The site asks a binder to solve two problems at once. One part is the exposed edge of a β-strand, rich in arginine, with backbone groups free to pair with another strand and long, positively charged side chains on either side. Next to it lies a helix face that is polar and partly acidic. A good partner must therefore line up its backbone with the strand, offer flat or acidic surfaces to the arginines, and still suit the helix's negative charge.

The target is a DUF5615 domain-containing protein from Chloroflexota. The binder is a nanobody, a single antibody domain that makes contact mainly through its loops (CDRs). Structures and outcomes alike were computed, not measured: the effect of each swap was inferred from how a structure prediction model scored the interface. Residues are numbered sequentially along each chain, not by an antibody scheme.

Target sequence: MILLDHCVPRRYLRLLHEWGYDATLITEHIPADAPDRDVIALAIKLGAPLLTADLDFANILDYPPSDYGGIVVIRYEIQHEAEIDQTLQSALDDLYRDDLRGALVIVASGRYRVRR

Starting binder sequence: EVQLVESGGGLVQPGGSLRLSCAASGVTRGIKKVGWFRQAPGKGREFVATHLSSSDGDRTNYADSVKGRFTISRDNAGNSVYLQMNSLRAEDTAVYYCLFQTIAYGPFIEVSLYWGQGTQVTVSS

Structure prediction before any mutation:
Amino acid sequence: MILLDHCVPRRYLRLLHEWGYDATLITEHIPADAPDRDVIALAIKLGAPLLTADLDFANILDYPPSDYGGIVVIRYEIQHEAEIDQTLQSALDDLYRDDLRGALVIVASGRYRVRR
Amino acid sequence: EVQLVESGGGLVQPGGSLRLSCAASGVTRGIKKVGWFRQAPGKGREFVATHLSSSDGDRTNYADSVKGRFTISRDNAGNSVYLQMNSLRAEDTAVYYCLFQTIAYGPFIEVSLYWGQGTQVTVSS
């Protein structure tokens, strides 16, 4: 189950299900205006990888990757949306299950990076 | 600069065969995965086949809709990928795109995706 942060375009819920992933919106569990610490605490409680477009979650001093079931940050750009979608799908297909745990994944147009 | 050149598409009757080719130039990093995707009009791009090279041997994966009919292969140098398409059906009509996925190791792992421009396959009477 992948937890979608509110800053991620809502269409990703449909895309994740089409790609064969189980996913849920953060707003089904906590208020949409919840602070970042509540978002990440929920991800820990659910044991869920977090999908976000908020680059604050890429700060490894604030959010050490080893503490989480996976942090996936998309650098979303409307003008490159199709390529970002394809890159995200490839990253999830390559890393889902055992390899996503403890990983920070930064997805950009045409490439992704993994840090542990 | 990485460049991909696809060829081999065309018009074919149901039950016929085609062989797609995709050649990469300018690749300076290791090639982790190569593959084929397709897109029919009005639909999203869908997975067809991938070939993963590893020290333990090659692995292939196919979409259920093409298993037993399509075969992915690579040349010995690894810079070309092929898709043999047999027993073609009308639903195989699409633009076919090759994918080369490179990997670089360092302080972090970086994976880059390169897509071809597409080649049209049309299966019609």

In the starting model, the binder's CDR3 ran along the target's strand. Ile109, Val111 and Leu113 made backbone hydrogen bonds to the target's Val114, Tyr112 and Gly110. Between them, Phe108 packed on the target's Arg113 and Arg115, and Glu110 formed salt bridges with Arg111 and Arg113. On the helix side, the binder's Lys32 and Lys33 paired with the target's Asp94, Gln101 hydrogen-bonded to Ser90 and Asp94, and Trp115 contacted Gln86. This design was the first baseline.

## Trial 1: V111L with L113S

It seems that V111L and L113S, placed together in the baseline, were strongly unfavorable to predicted binding. The baseline was kept. Both positions sit in the strand-pairing stretch of CDR3, where Val111 also packed on the target's Tyr112. The model could not place the double variant reliably, so its new contacts cannot be read. Serine is smaller and more polar than leucine, which may have weakened this stretch, but the pair does not show which swap did the harm.

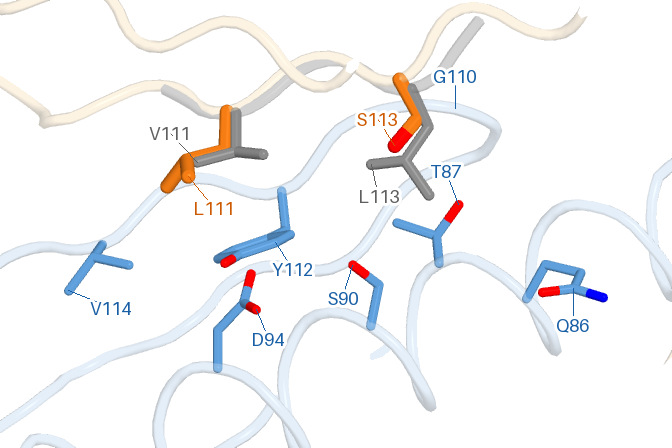
The swaps V111L and L113S near the target's Gln86, Thr87, Ser90, Asp94, Gly110, Tyr112 and Val114, with old side chains in gray, new ones in orange and target residues in blue. Here and below, any dashes link polar atoms that lie close in one sampled model; a bond that most other predictions lack is treated as absent in the text.

## Trial 2: F108L, I109T and V111E

Tested together, F108L, I109T and V111E were predicted to come out far behind the baseline, which stayed in place. Phe108 had lain against the target's Arg113 and Arg115, while Ile109 and Val111 had paired with the strand through their backbones. No trustworthy placement emerged for the variant, so the contacts after the swaps are unknown. Losing an aromatic ring and two nonpolar side chains at once plausibly stripped the loop of its grip, though the blame cannot be divided among the three.

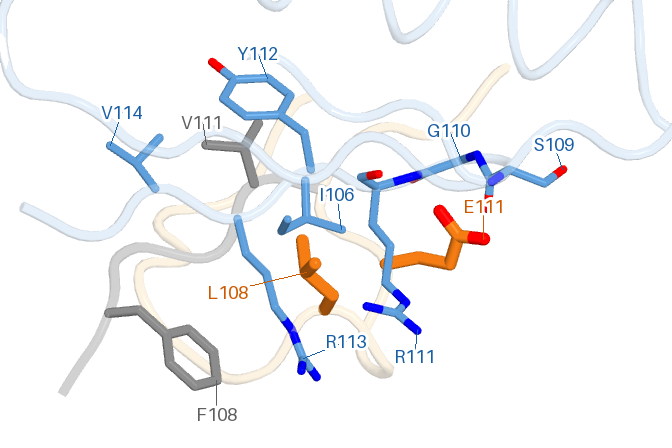
The swaps F108L and V111E, with the variant laid onto the earlier design's pose, near the target's Ile106, Ser109, Gly110, Arg111, Tyr112, Arg113 and Val114.

## Trial 3: S55R

For the variant S55R, predicted affinity for the target was similar to the baseline's, and the swap was not carried forward. Residue 55 lies in CDR2. Neither the original serine nor the new arginine held a lasting contact with the target. A positive charge can help only if it comes close to a partner, and here it apparently did not.

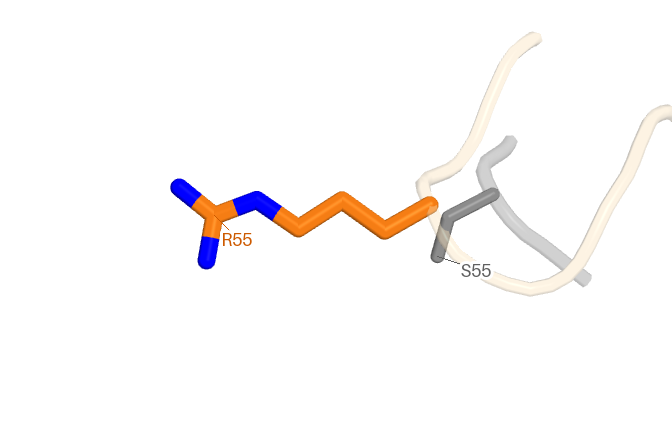
The swap S55R, with no target residue close enough to be drawn.

## Trial 4: G30P with S112N

With G30P and S112N in place, the binder was predicted to outbind the baseline, and the double variant became the new baseline. Residue 30, in CDR1, had no steady contact with the target before or after. Residue 112, in CDR3, stayed at the fringe of the target's Gly110 and Arg111. Elsewhere, the binder's Arg45 gained a hydrogen bond to the target's Gln86, while Lys32 lost its salt bridge with Asp94. Proline is stiffer than glycine and may have steadied CDR1, but the contacts do not settle the matter, and the two swaps were not separated.

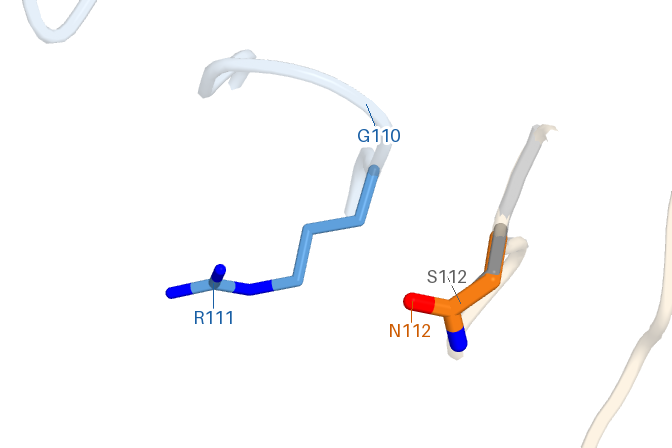
The swap S112N beside the target's Gly110 and Arg111.

## Trial 5: N112W

The N112W variant's predicted affinity for the target decreased, and the baseline was retained. Asn112 had only grazed the target's Gly110 and Arg111, whereas Trp112 packed on Arg111. That gain came with two losses: the hydrogen bond from the binder's Arg45 to Gln86, and the salt bridge from Glu110 to Arg113. The bulk of tryptophan may have disturbed its surroundings more than its new contact repaid.

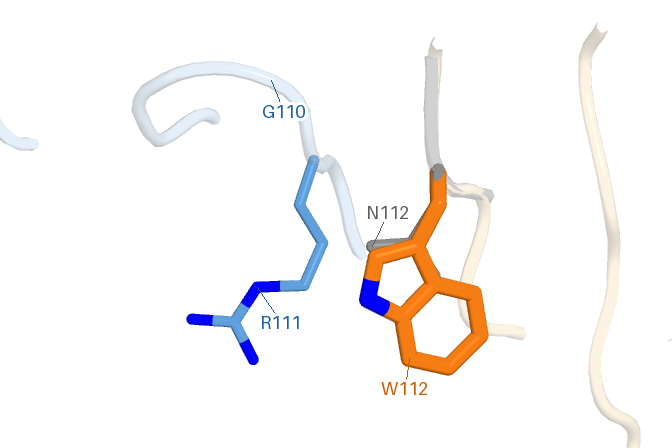
The swap N112W beside the target's Gly110 and Arg111.

## Trial 6: V111I with N112G

It seems that V111I and N112G, when placed together in the baseline, were strongly unfavorable to predicted binding. They were dropped. Ile111 kept both the backbone pairing and the packing on the target's Tyr112, and Gly112 stayed at the edge of Gly110 and Arg111, as asparagine had. The one recorded loss was the hydrogen bond between the binder's Arg45 and Gln86. That seems too little to explain so large a drop. Glycine's added flexibility in a pairing strand is a possible cause, but not one the contacts demonstrate.

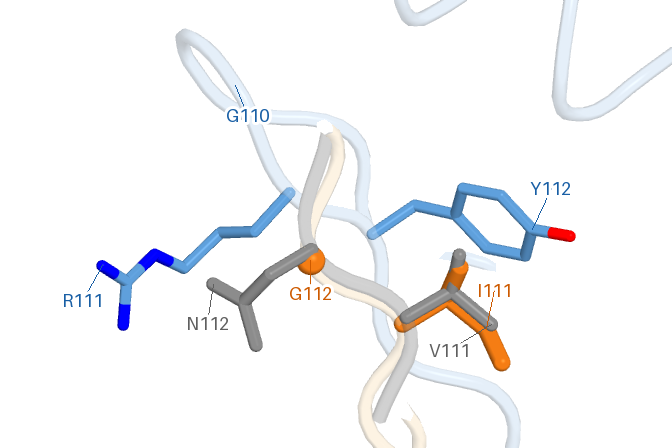
The swaps V111I and N112G near the target's Gly110, Arg111 and Tyr112.

## Trial 7: K33R

When K33R was tested, it was predicted to come out behind the baseline, so Lys33 stayed. This CDR1 residue formed a salt bridge with the target's Asp94, and arginine formed one too. Charge alone was evidently not the whole story. Arginine is bulkier than lysine and may have fitted less well, though the contacts themselves do not reveal the cost.

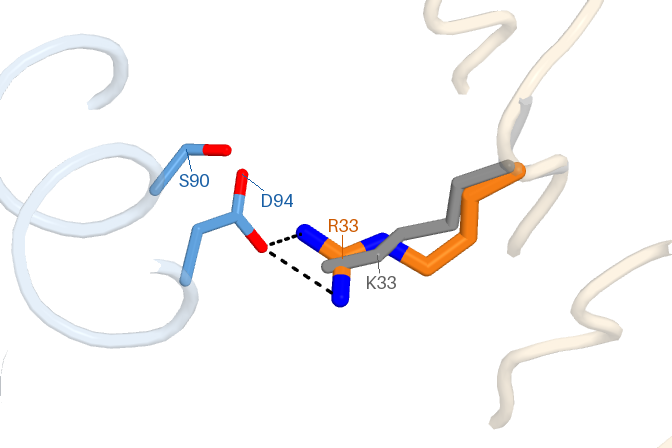
The swap K33R near the target's Ser90 and Asp94.

## Trial 8: Q101E

For the variant Q101E, predicted affinity for the target was higher than the baseline's, and the swap was carried forward. In CDR3, Gln101 had hydrogen-bonded to the target's Ser90 and Asp94. Glu101 kept the bond to Ser90 but placed a negative charge near the negative Asp94, which on its own should be unfavorable. Around it, the binder's Lys32 regained its salt bridge with Asp94 and Trp115 packed on Gln86, while Arg45 lost its hydrogen bond to Gln86. The contacts pull in both directions and do not clearly explain the gain.

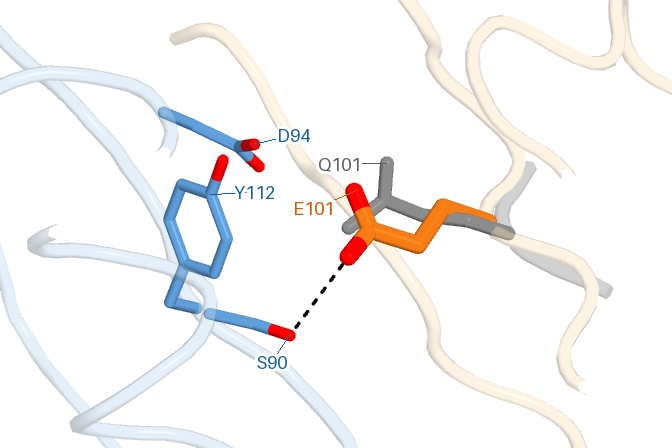
The swap Q101E near the target's Ser90, Asp94 and Tyr112.

## Trial 9: R29L, L52R and S55R

With R29L, L52R and S55R in place, the binder was predicted to match the baseline, and none of the three was adopted. Residues 29, in CDR1, and 55, in CDR2, had no steady contact with the target in either form. Arg52, also in CDR2, came only to the margin of the target's Asp93 and Asp94, where Leu52 had made no contact. Arginine's charge suits that acidic patch, but so slight an approach would be expected to add little.

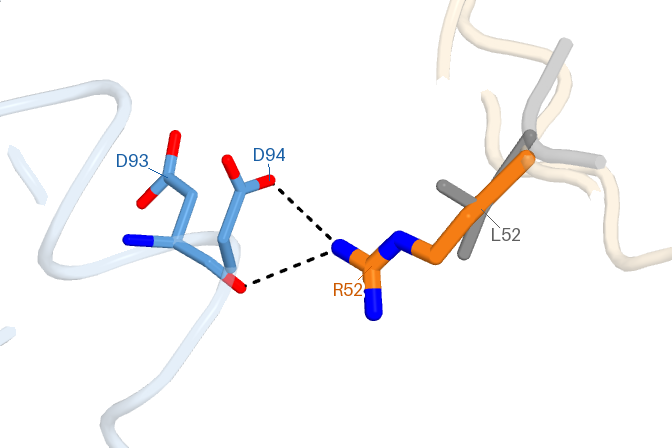
The swap L52R near the target's Asp93 and Asp94.

## Trial 10: L52R with S55R

The predicted affinity of the variant carrying L52R and S55R was maintained, and the baseline did not change. This time Arg52 engaged the target's Asp94 fully, with a salt bridge, packing and a hydrogen bond to its backbone. Arg55 again found no steady partner. Opposite charges explain why Arg52 settled there, but not why the prediction failed to improve. One possibility is that Asp94, already paired with the binder's lysines, had little more to offer.

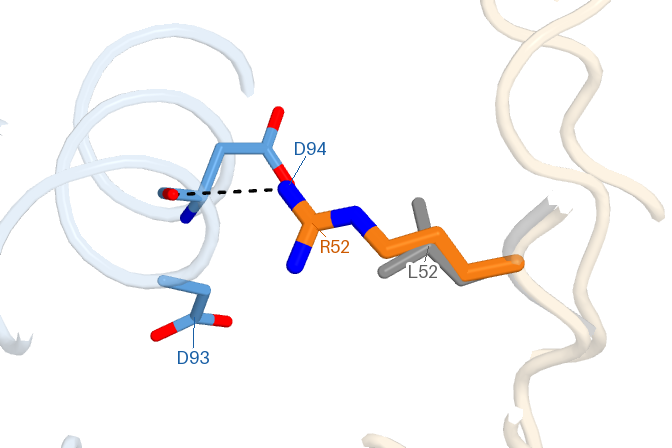
The swap L52R near the target's Asp93 and Asp94.

## Trial 11: K32L

It seems that K32L, when placed in the baseline, was inconsequential for predicted binding, and Lys32 was kept. The lysine's salt bridge with the target's Asp94 gave way to a marginal touch from leucine. Losing a charge pair would normally be expected to hurt. Since Lys33 also paired with Asp94, the Lys32 bridge may have been largely redundant.

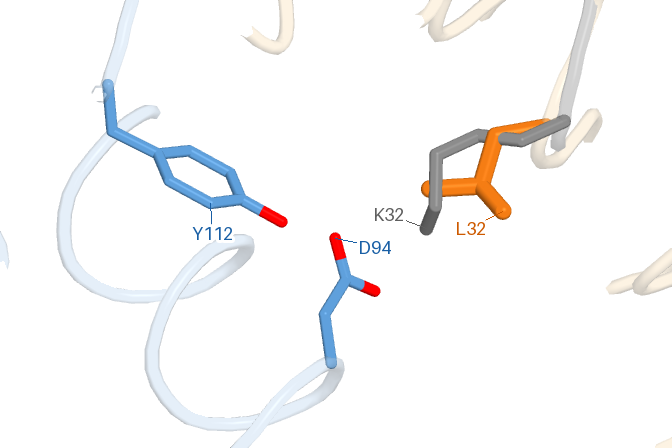
The swap K32L near the target's Asp94 and Tyr112.

## Trial 12: I109L, V111I and N112Y

Tested together, I109L, V111I and N112Y were predicted to fall far behind the baseline, and all three were set aside. Leu109 and Ile111 kept their backbone bonds to the target's Val114 and Tyr112, and Tyr112 of the binder packed on Arg111 as Asn112 had. Leu113 even gained packing on Ser90, while Lys32 lost its salt bridge with Asp94. Since removing that bridge had made no difference in K32L, it is unlikely to account for the fall. The listed contacts leave the result unexplained; altered side-chain shapes along the paired strand are a reasonable suspicion.

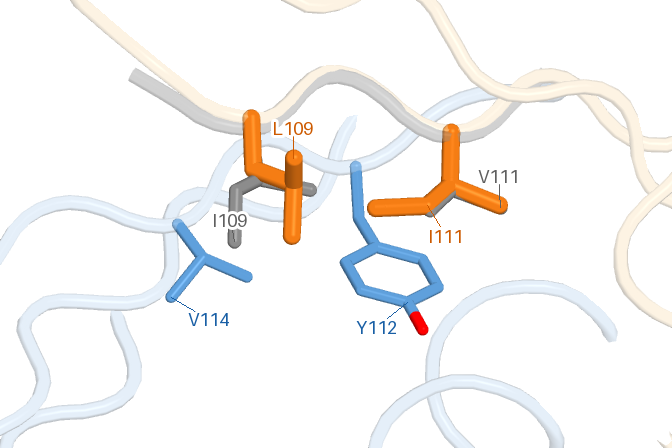
The swaps V111I and I109L near the target's Tyr112 and Val114.

## Trial 13: L52R, S54N and F108W

With L52R, S54N and F108W in place, the binder was predicted to outbind the baseline, and the triple variant became the new baseline. In CDR3, Phe108 had packed on the target's Arg113. Trp108 spread across Leu104, Ile106, Arg113, Val114 and Arg115. In CDR2, Arg52 packed on and formed a salt bridge with Asp94, while residue 54 had no steady contact in either form. Glu110 lost its salt bridge with Arg113. Tryptophan's larger aromatic surface suits a patch of nonpolar side chains and arginines, making it a plausible source of the gain, particularly as L52R had brought none alongside S55R. Still, F108W was not tested alone.

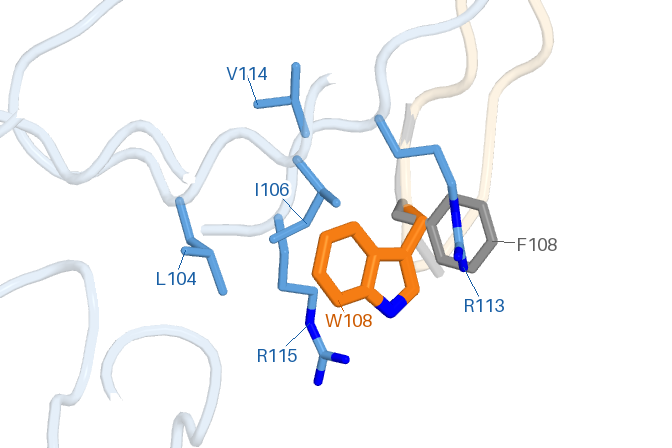
The swap F108W near the target's Leu104, Ile106, Arg113, Val114 and Arg115.

## Trial 14: L113Q

The L113Q variant's predicted affinity for the target decreased, so Leu113 remained. This CDR3 leucine packed on the target's Thr87 and Tyr112 while its backbone bonded to Gly110. Gln113 kept the backbone bond, added hydrogen bonds to Thr87 and Ser90, and packed on Thr87 and Gly110, but no longer on Tyr112. The binder's Arg45 also lost its packing on Gln86. Leucine's nonpolar contact with the tyrosine may have been worth more than the new polar bonds.

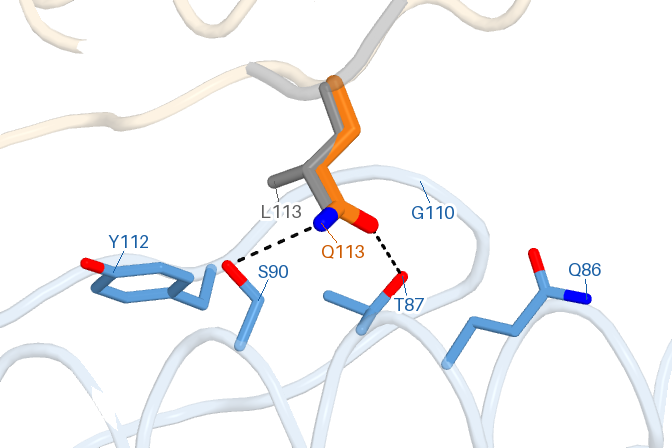
The swap L113Q near the target's Gln86, Thr87, Ser90, Gly110 and Tyr112.

## Trial 15: K32R with L113T

It seems that K32R and L113T, when placed together in the baseline, were unfavorable to predicted binding, and neither was kept. Arg32 replaced a marginal touch with a salt bridge to the target's Asp94 and a hydrogen bond to Tyr112. Thr113 kept the backbone bond to Gly110 and added a side-chain bond to that residue's backbone, but lost leucine's packing on Thr87 and Tyr112. Glu101 also lost its bond to Ser90. The smaller, more polar threonine may have given up useful nonpolar contact, although the paired swaps leave this uncertain.

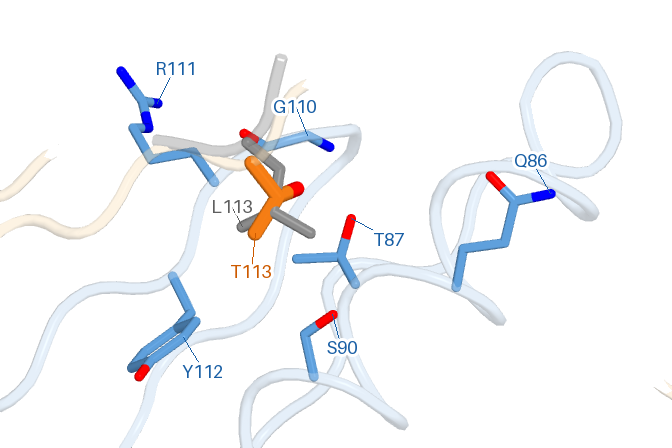
The swap L113T near the target's Gln86, Thr87, Ser90, Gly110, Arg111 and Tyr112.

## Trial 16: P107Y

For the variant P107Y, predicted affinity for the target was similar to the baseline's, and Pro107 was kept. Residue 107, in CDR3, sat at the rim of the target's Val114 and Arg115, and tyrosine reached no further than proline had. An added aromatic ring can contribute only if it finds a surface to cover, which this one apparently did not.

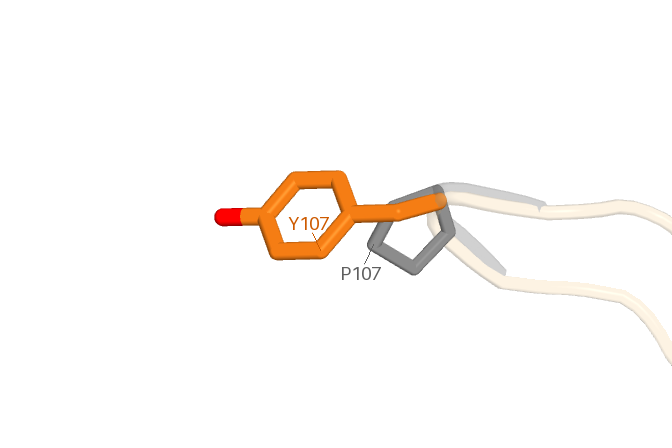
The swap P107Y, with no target residue close enough to be drawn.

## The design that resulted

The best design overall was the one from trial 13, carrying G30P, L52R, S54N, Q101E, F108W and S112N. It was predicted to be far better than the starting design, with a confidently modelled interface. Whether it binds in reality is unknown.

Final binder sequence: EVQLVESGGGLVQPGGSLRLSCAASGVTRPIKKVGWFRQAPGKGREFVATHRSNSDGDRTNYADSVKGRFTISRDNAGNSVYLQMNSLRAEDTAVYYCLFETIAYGPWIEVNLYWGQGTQVTVSS

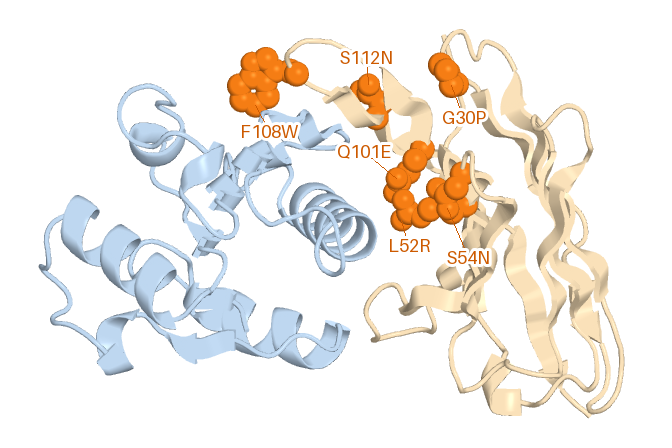
The whole final complex, with the target in pale blue, the binder in pale orange and the side chains that differ from the start as orange spheres.

## What this target wants from a binder

The predictions favor a CDR3 that pairs with the target's strand from Gly110 to Val114 through the backbones of residues 109, 111 and 113. Pairing alone is not enough, since some variants that kept it still fell far behind. Ile109 and Val111 are best left as they are: every set of swaps that altered them did badly, though neither was tested alone. At 113, leucine is favored for its nonpolar contact with Thr87 and Tyr112. Glutamine alone did worse, as did serine and threonine in combinations.

At 108, the predictions favor a broad aromatic side chain over the target's arginines and neighboring nonpolar residues. Tryptophan appeared in a winning set and leucine in a losing one, so the support is good but indirect. Glu110, never varied, offers the target's arginines a matching negative charge. At 112, asparagine is the safest choice: tryptophan alone did worse, and glycine and tyrosine appeared only in sets that failed.

Facing the acidic helix, lysine is favored at 33, and even arginine, with the same charge, did worse. Position 32 is more tolerant, since losing its charge cost nothing. Arginine at 52 can reach Asp94 but brought no gain beside S55R, so its value remains open. Glutamate at 101 was favored despite sitting near Asp94, a reminder that a simple reading of charge can mislead. The predictions give little reason to spend effort on 55 or 107, where larger side chains found no firm contact. Above all, they caution against changing several residues of the pairing strand at once.